Substitutions in a minibinder against a Protofrankia Cas6 domain protein

The binder covers a broad, largely hydrophobic surface of the target, a CRISPR-associated Cas6 C-terminal domain-containing protein from Protofrankia. Its long third strand pairs with an exposed target strand, while its other strands and its helix cover neighbouring helices and loops. All structures and outcomes here are computed rather than measured, and may be mistaken.

Target sequence: MTLWRLGWLRDGELPEGWPPRMVRFGPCELRVTGFDVDPWPFARLASAGPTRRVRLRMITPLFFSRSGRDLPLPEPVLIVRSLWTRWNIYAPAALAIDEGIVRELADAVFLDSVSGASRQVPLTEQVRQVGFVGSAELRLLKTASVTVADVFGALSRFAAIAGIGALTTHGFGAVEVGPTV

Starting binder, 72 residues: MFIAFFPDEDGNVRLVINKIDKKKDLIYRFTMYFELVNDDDKDDDDDDDDIEKLLEALQKGLKQFAKEFGID

Co-folded model of the target and the binder:
């Protein structure tokens, strides 16, 4: 049994014999030692309160695709818009975030610190993709409204689940989200 | 959908997949834990013990996985 059969998990049922003893990913075979399933309601992400500062640790490379050019940097406006686009595709309509509020957030967010480097990661035998690995602190201007800070909080929490930027379905853009000191 | 491998300090690997169920307004986080097979080959071929080579191979597997699910 392999993870290629994730479609069955839409109905909440597990296949017979799950988890499998071995899983194959391309040329790799791995021995499975455990499996967890954790549900996360969108309402929980939306309701945890305002956030004005967040630390993002890019676990896997982050990049944005821009008119055939790739940007391997934790650019704060692109981060916010990537998360907003994903949120509005998947969240229930009652939790959809208005573009006007995201525009205010994009105008208020800035990169307070950054530490890291670009890294190449293979996509295929012949193709390598560059992305950013490291840490970034995002911060809101003091003038940002509570509504903007609430949205920043929701999108920041969502980042740990949805990932940021391009090719999150290929292992890119995984982040840990944490408080700053 | 999100999918990534996370190596740990012991050389083991976990796979995290977040899949969205719009009908239930939920995000399912699936975490599968893997144990690396004991590396009896490191005495004979130290070049193959490179963690970067392992991550490279797993990344290629994610490419094939995404293609099979029509994500490309």
């Amino acid at each position: 049994m392999t993870l290629w059969r994730l479609g069955w998990l839409r109905d909440g049922e597990l296949p017979e014999g799950w988890p499998p003893r071995m899983v194959r990913f391309g040329p790799c075979e791995l021995r499975v030692t455990g499996f967890d399933v954790d549900p996360w309601p969108f309402a929980r992400l939306a309701s945890a309160g305002p956030t004005r500062r967040v630390r993002l640790r890019m676990i896997t490379p982050l990049f944005f695709s821009r008119s055939g050019r790739d940007l391997p940097l934790p650019e704060p406006v692109l981060i916010v818009r990537s998360l907003w686009t994903r949120w509005n595709i998947y969240a229930p309509a009652a939790l959809a975030i208005d573009e006007g509020i995201v525009r205010e957030l994009a105008d208020a967010v800035f990169l307070d610190s950054v530490s890291g480097a670009s890294r190449q990661v293979p996509l295929t035998e012949q193709v390598r993709q560059v992305g950013f690995v490291g840490s970034a602190e995002l911060r809101l201007l003091k003038t940002a409204s509570v509504t903007v800070a609430d949205v920043f909080g929701a999108l920041s929490r969502f980042a740990a689940i949805a990932g940021i930027g391009a090719l999150t379905t290929h292992g890119f853009g995984a982040v840990e989200v944490g408080p700053t000191v | 959908m999100f999918i990534a491998f996370f190596p740990d300090e012991d050389g083991n690997v976990r796979l995290v997949i977040n899949k969205i169920d719009k009908k239930k307004d939920l995000i399912y986080r699936f975490t599968m834990y893997f144990e690396l097979v004991n590396d009896d080959d490191k005495d004979d071929d130290d070049d193959d013990d490179d963690i970067e080579k392992l991550l490279e191979a797993l990344q290629k597997g994610l490419k094939q996985f995404a293609k099979e699910f029509g994500i490309d």

Each variant is compared with the parent, the best design so far. The first combines F2L and L26I and gives a predicted gain. In the binder's first strand, Leu2 keeps the contacts with target Ala162 and Ala174 and trades Gly163 for Thr168. In the third strand, Ile26 reaches target Pro39 as well as Pro41. Aliphatic side chains may fit these surfaces well, though neither substitution is tested alone. Both carry forward.

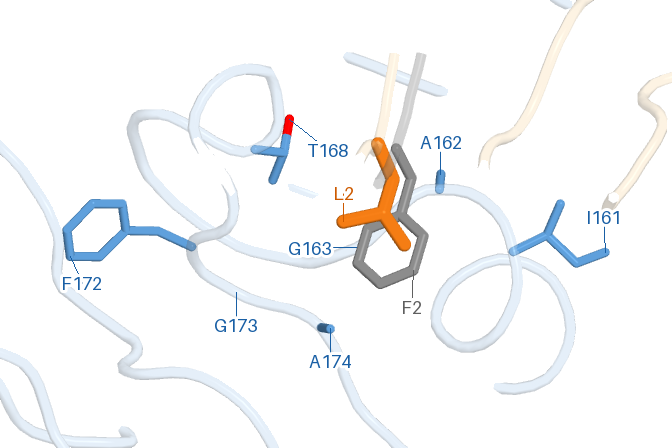
F2L beside target Ala162, Thr168 and Ala174, with the old side chain gray, the new one orange and target residues blue. Throughout, dashed lines are the polar contacts of just the one model drawn; the text follows the consensus of the predictions, so the two can differ.

L2S, Q59F and F65I together score level with the parent, which stays. Binder Ser2 gives up target Ala174 but hydrogen bonds to the Ile161 backbone. In the helix, Phe59 exchanges a hydrogen bond to target His170 for contact with Val121, Gly171 and Phe172, and Ile65 loses target Leu6. These trades may cancel.

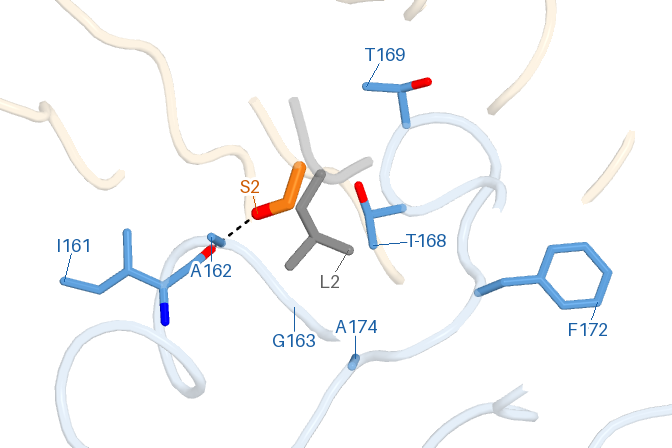
L2S near target Ile161, Ala162 and Thr168.

With A4V, D25E and I26F comes a large predicted loss. Binder Val4 touches target Ala174 instead of Gly171. Phe26 adds contact with target Trp40, but its neighbour Glu25 loses the backbone hydrogen bond to target Phe42. Disturbed pairing at this end of the strand is a plausible cause, and the variant is dropped.

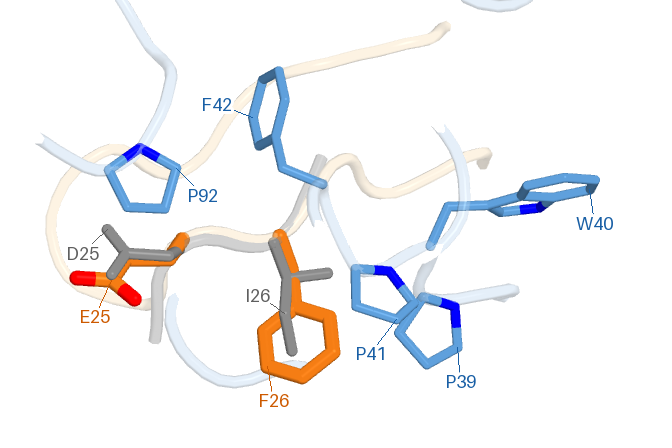
I26F and D25E along target Pro39 to Phe42 and Pro92.

The variant with L36D, V37L and A66H ties in the prediction and is not kept. In the third strand, Asp36 loses a marginal contact, and Leu37 retains only target Leu30, shedding Met22, Glu29 and Arg31. The helix may compensate, since His66 adds a hydrogen bond to the target's Thr169 backbone.

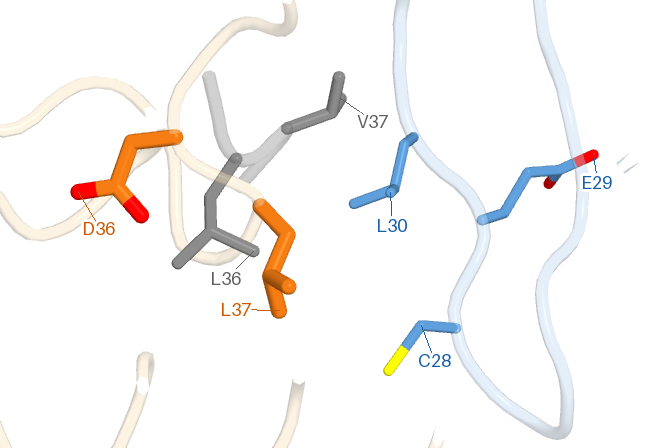
V37L and L36D near target Cys28, Glu29 and Leu30.

I20P with I27V leaves predicted affinity unchanged, and the parent stands. Pro20, in the binder's second strand, still rests against target Tyr90. Val27 loses side-chain contact with target Trp40 but keeps the backbone pairing and the contacts with Phe42 and Ile161, so a smaller branched hydrophobe seems adequate.

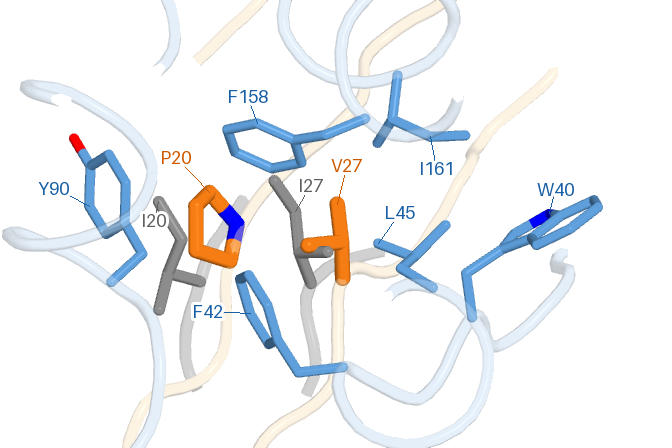
I27V and I20P with target Trp40, Phe42, Tyr90 and Ile161.

A4G and F69N also come out even in the prediction and are left behind. Binder Gly4 only grazes target Gly171, and Asn69, late in the helix, keeps just a trace of the phenylalanine's contact with target Leu6 and Gly7. Neither original side chain appears essential.

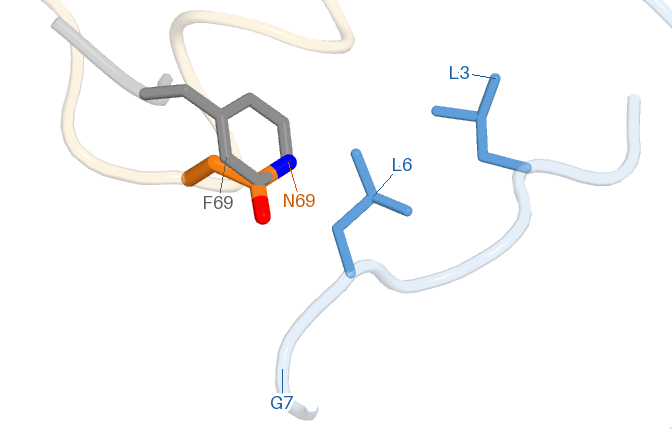
F69N near target Leu3, Leu6 and Gly7.

Three helix substitutions, E52Q, L58Y and E68F, bring no predicted change. Binder Gln52 brushes target Arg128, Tyr58 loses the leucine's contacts with target Phe25 and Cys28, and Phe68 finds target Trp18. One hydrophobic contact may replace another. The parent is retained.

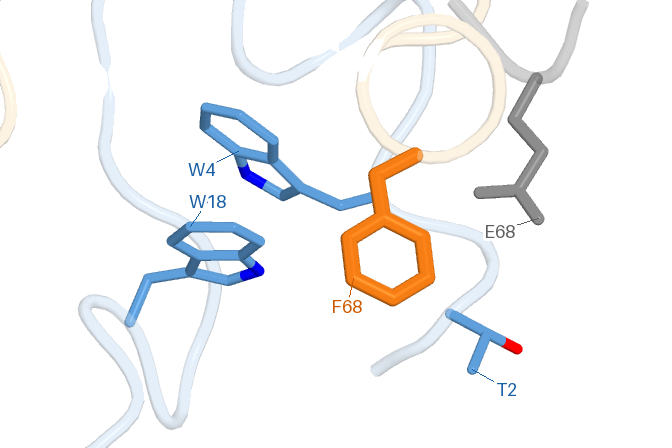
E68F near target Thr2, Trp4 and Trp18.

I20Y, I27K and Y28L score far below the parent and are discarded. The complex cannot be modelled reliably, so the new contacts are unknown. In the parent, binder Ile20 meets target Tyr90, Tyr28 meets Val37 and Pro39, and Ile27 lies among Trp40, Phe42 and Ile161. Putting a charge among those last hydrophobic residues is a likely problem, though it is not isolated.

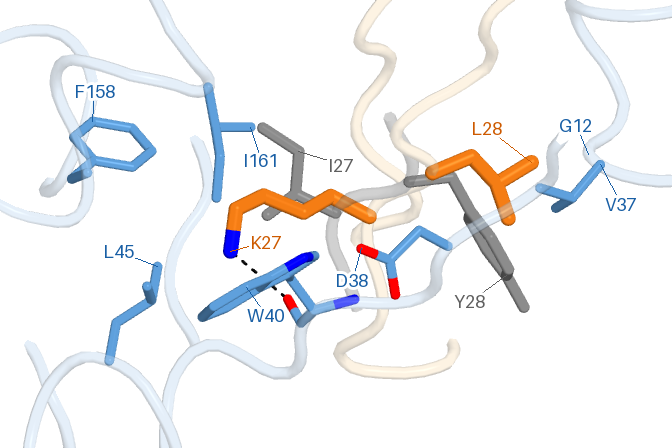
I27K and Y28L with target Val37, Trp40, Phe158 and Ile161.

T31W, F34E and E68L are expected to reduce affinity sharply, and are also dropped. Again no dependable binding geometry emerges. In the parent, Thr31 pairs with the backbone of target Asp36, Glu68 hardly reaches target Leu3, and Phe34 covers target Val23, Leu30, Arg31 and Val32. Burying a carboxylate on that mostly nonpolar patch would probably be costly, and the bulky tryptophan may contribute.

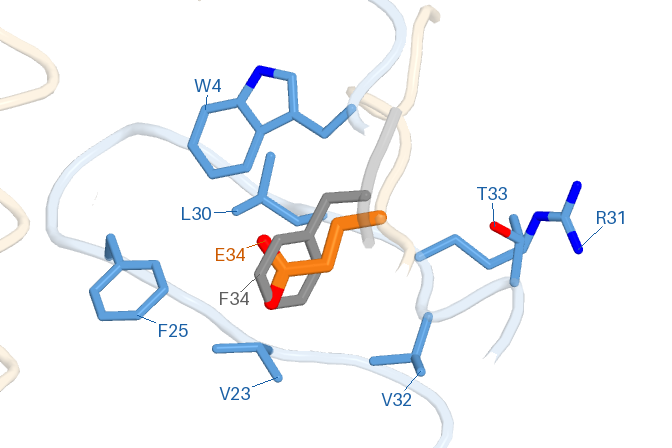
F34E near target Val23, Leu30 and Val32.

F6Y, E56K and F69L produce neither a predicted gain nor a loss, so the parent remains. Tyr6, in the binder's first strand, meets target Ile59 and Thr60 as the phenylalanine does. Leu69 makes no lasting contact, and Lys56 forfeits target Pro122 and the salt bridge with Arg128, suggesting that this ion pair is dispensable.

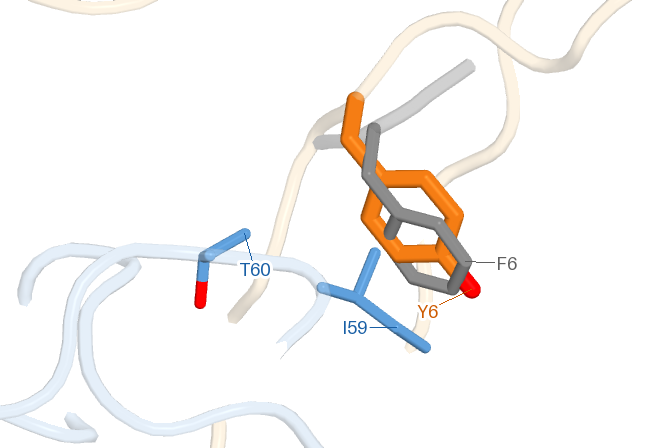
F6Y beside target Ile59 and Thr60.

The pair K22W and A66G scores about the same as the parent and goes no further. In a binder loop, Trp22 lies against target Tyr90, replacing hydrogen bonds to the Ile89 and Tyr90 backbone. Gly66 loses target His170. The aromatic contact may offset these losses.

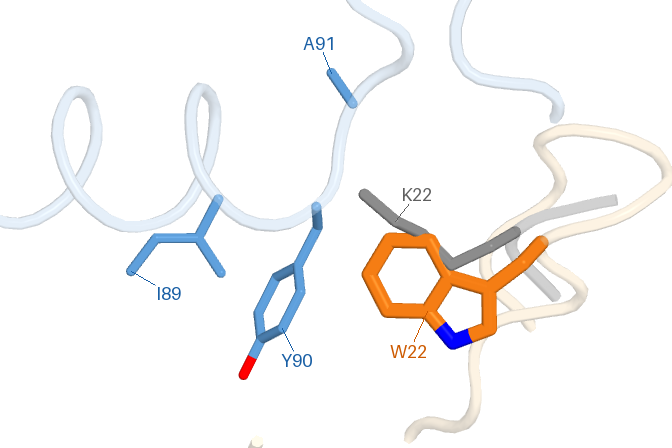
K22W near target Ile89, Tyr90 and Ala91.

Predicted affinity holds steady with F6W and Q59V, which are not adopted. Binder Trp6 touches the same target Ile59 and Thr60, so the larger ring apparently adds little. Binder Val59 swaps the hydrogen bond to target His170 for nonpolar contact with Pro122.

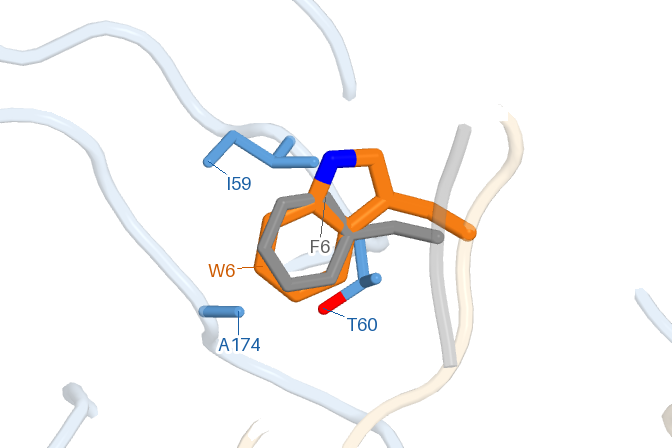
F6W with target Ile59, Thr60 and Ala174.

F6Y paired with T31I matches the parent in the prediction without replacing it. Binder Tyr6 contacts target Ile59 but not Thr60. Ile31 preserves the backbone hydrogen bonding to target Asp36, as might be expected when one strand-favoring, beta-branched residue replaces another.

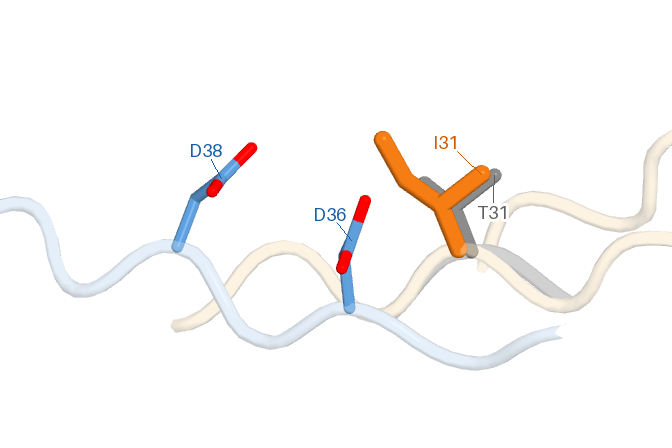
T31I beside target Asp36 and Asp38.

V16R, F34L and F69L come out ahead in the prediction and make the new parent. Binder Arg16, in the second strand, just reaches target Ile59, where valine has no steady contact. Leu34 keeps target Leu30 and Val32 while releasing Val23 and Arg31, and Leu69 moves from target Leu6 and Gly7 to Trp4. Binder Lys24 and Arg29 gain hydrogen bonds to the target backbone at Asp11 and Ala160. The binder may settle better overall, but no single substitution can be credited.

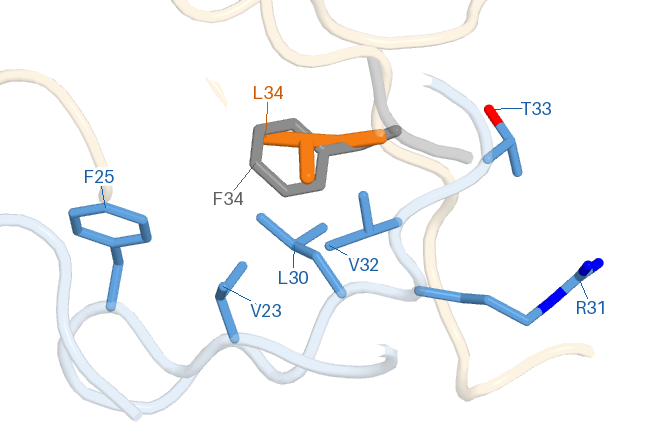
F34L near target Val23, Leu30 and Val32.

K19D, D39I and A66R are expected to enhance affinity, and all carry forward. Binder Asp19 skims target Trp8 much as the lysine skims Leu9. At the end of the third strand, Ile39 meets target Pro27, where the aspartate has no steady partner. Nearby, binder Asn38 gains backbone pairing with target Glu29, and binder Asp40 a salt bridge with Arg24. Arg66 turns a faint contact with target Thr169 and His170 into a firm one, hydrogen bonding to His170. The longer strand pairing and the better-anchored helix could each help.

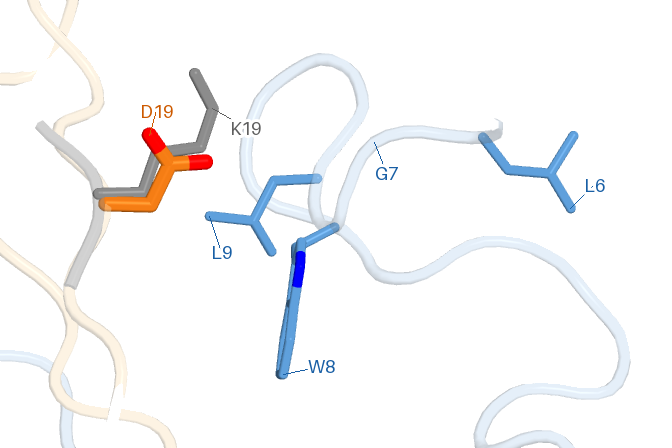
K19D near target Leu6 to Leu9.

Y28M, R29Y and L62E fall far behind in the prediction and are rejected. Binder Met28 loses target Val37. Tyr29 keeps its backbone pairing and gains nonpolar contacts, but gives up the salt bridge with target Asp38 and the hydrogen bond to Ala160. Glu62, in the helix, leaves target His170. The binder shifts and its Met1 loses hydrogen bonds, suggesting that these residues jointly help position it.

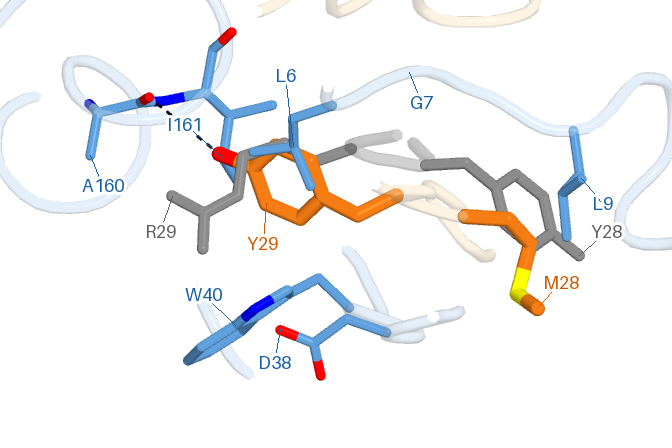
R29Y and Y28M with target Leu9, Asp38, Trp40 and Ile161.

F6Y with F65I yields a predicted gain, and both are kept. Binder Tyr6 adds target Thr60 to its contact with Ile59, while Ile65 keeps target Leu3 and Phe25 and releases Trp4. Binder Phe5 and Val13 now reach target Leu30, and binder Glu9 forms a salt bridge with Arg57. Both substitutions appear earlier in variants with no predicted change, so the benefit may depend on their combination or on this parent.

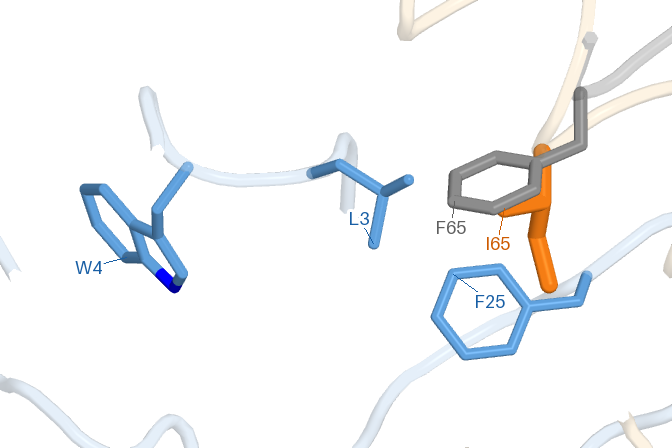
F65I near target Leu3, Trp4 and Phe25.

This last variant is the best overall. It carries F2L, F6Y, V16R, K19D, L26I, F34L, D39I, F65I, A66R and F69L, and scores far above the starting binder, with a confidently modelled interface.

Final binder: MLIAFYPDEDGNVRLRINDIDKKKDIIYRFTMYLELVNIDDKDDDDDDDDIEKLLEALQKGLKQIRKELGID

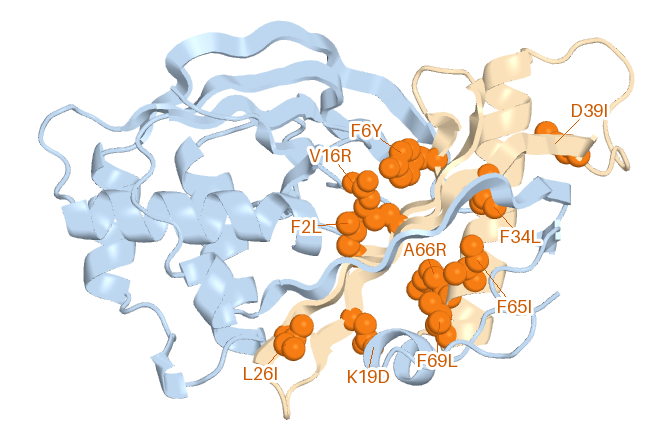
The final complex, with the target pale blue, the binder pale orange and side chains that differ from the start as orange spheres.

The predictions favor a long binder strand, from about position 25 to 40, paired with the target backbone from Phe42 back to Pro27. Along it they favor branched hydrophobes at binder positions 26 and 27, a nonpolar residue at 34 facing target Leu30 and Val32, and Arg29 beside target Asp38. Binder Phe30 and Met32 also cover hydrophobic surface, though neither is varied.

Away from that strand, the best predictions have the binder's N-terminal backbone bonded to the target loop from Thr168 to Gly171, an aromatic residue at 6 against target Ile59, and Leu62 and Arg66 against target His170. Binder positions 56, 59 and 69 look tolerant. The changes to avoid, each seen only alongside others, are charges at binder positions 27, 34 or 62, replacement of Tyr28 or Arg29, and substitutions that break the backbone pairing at 25.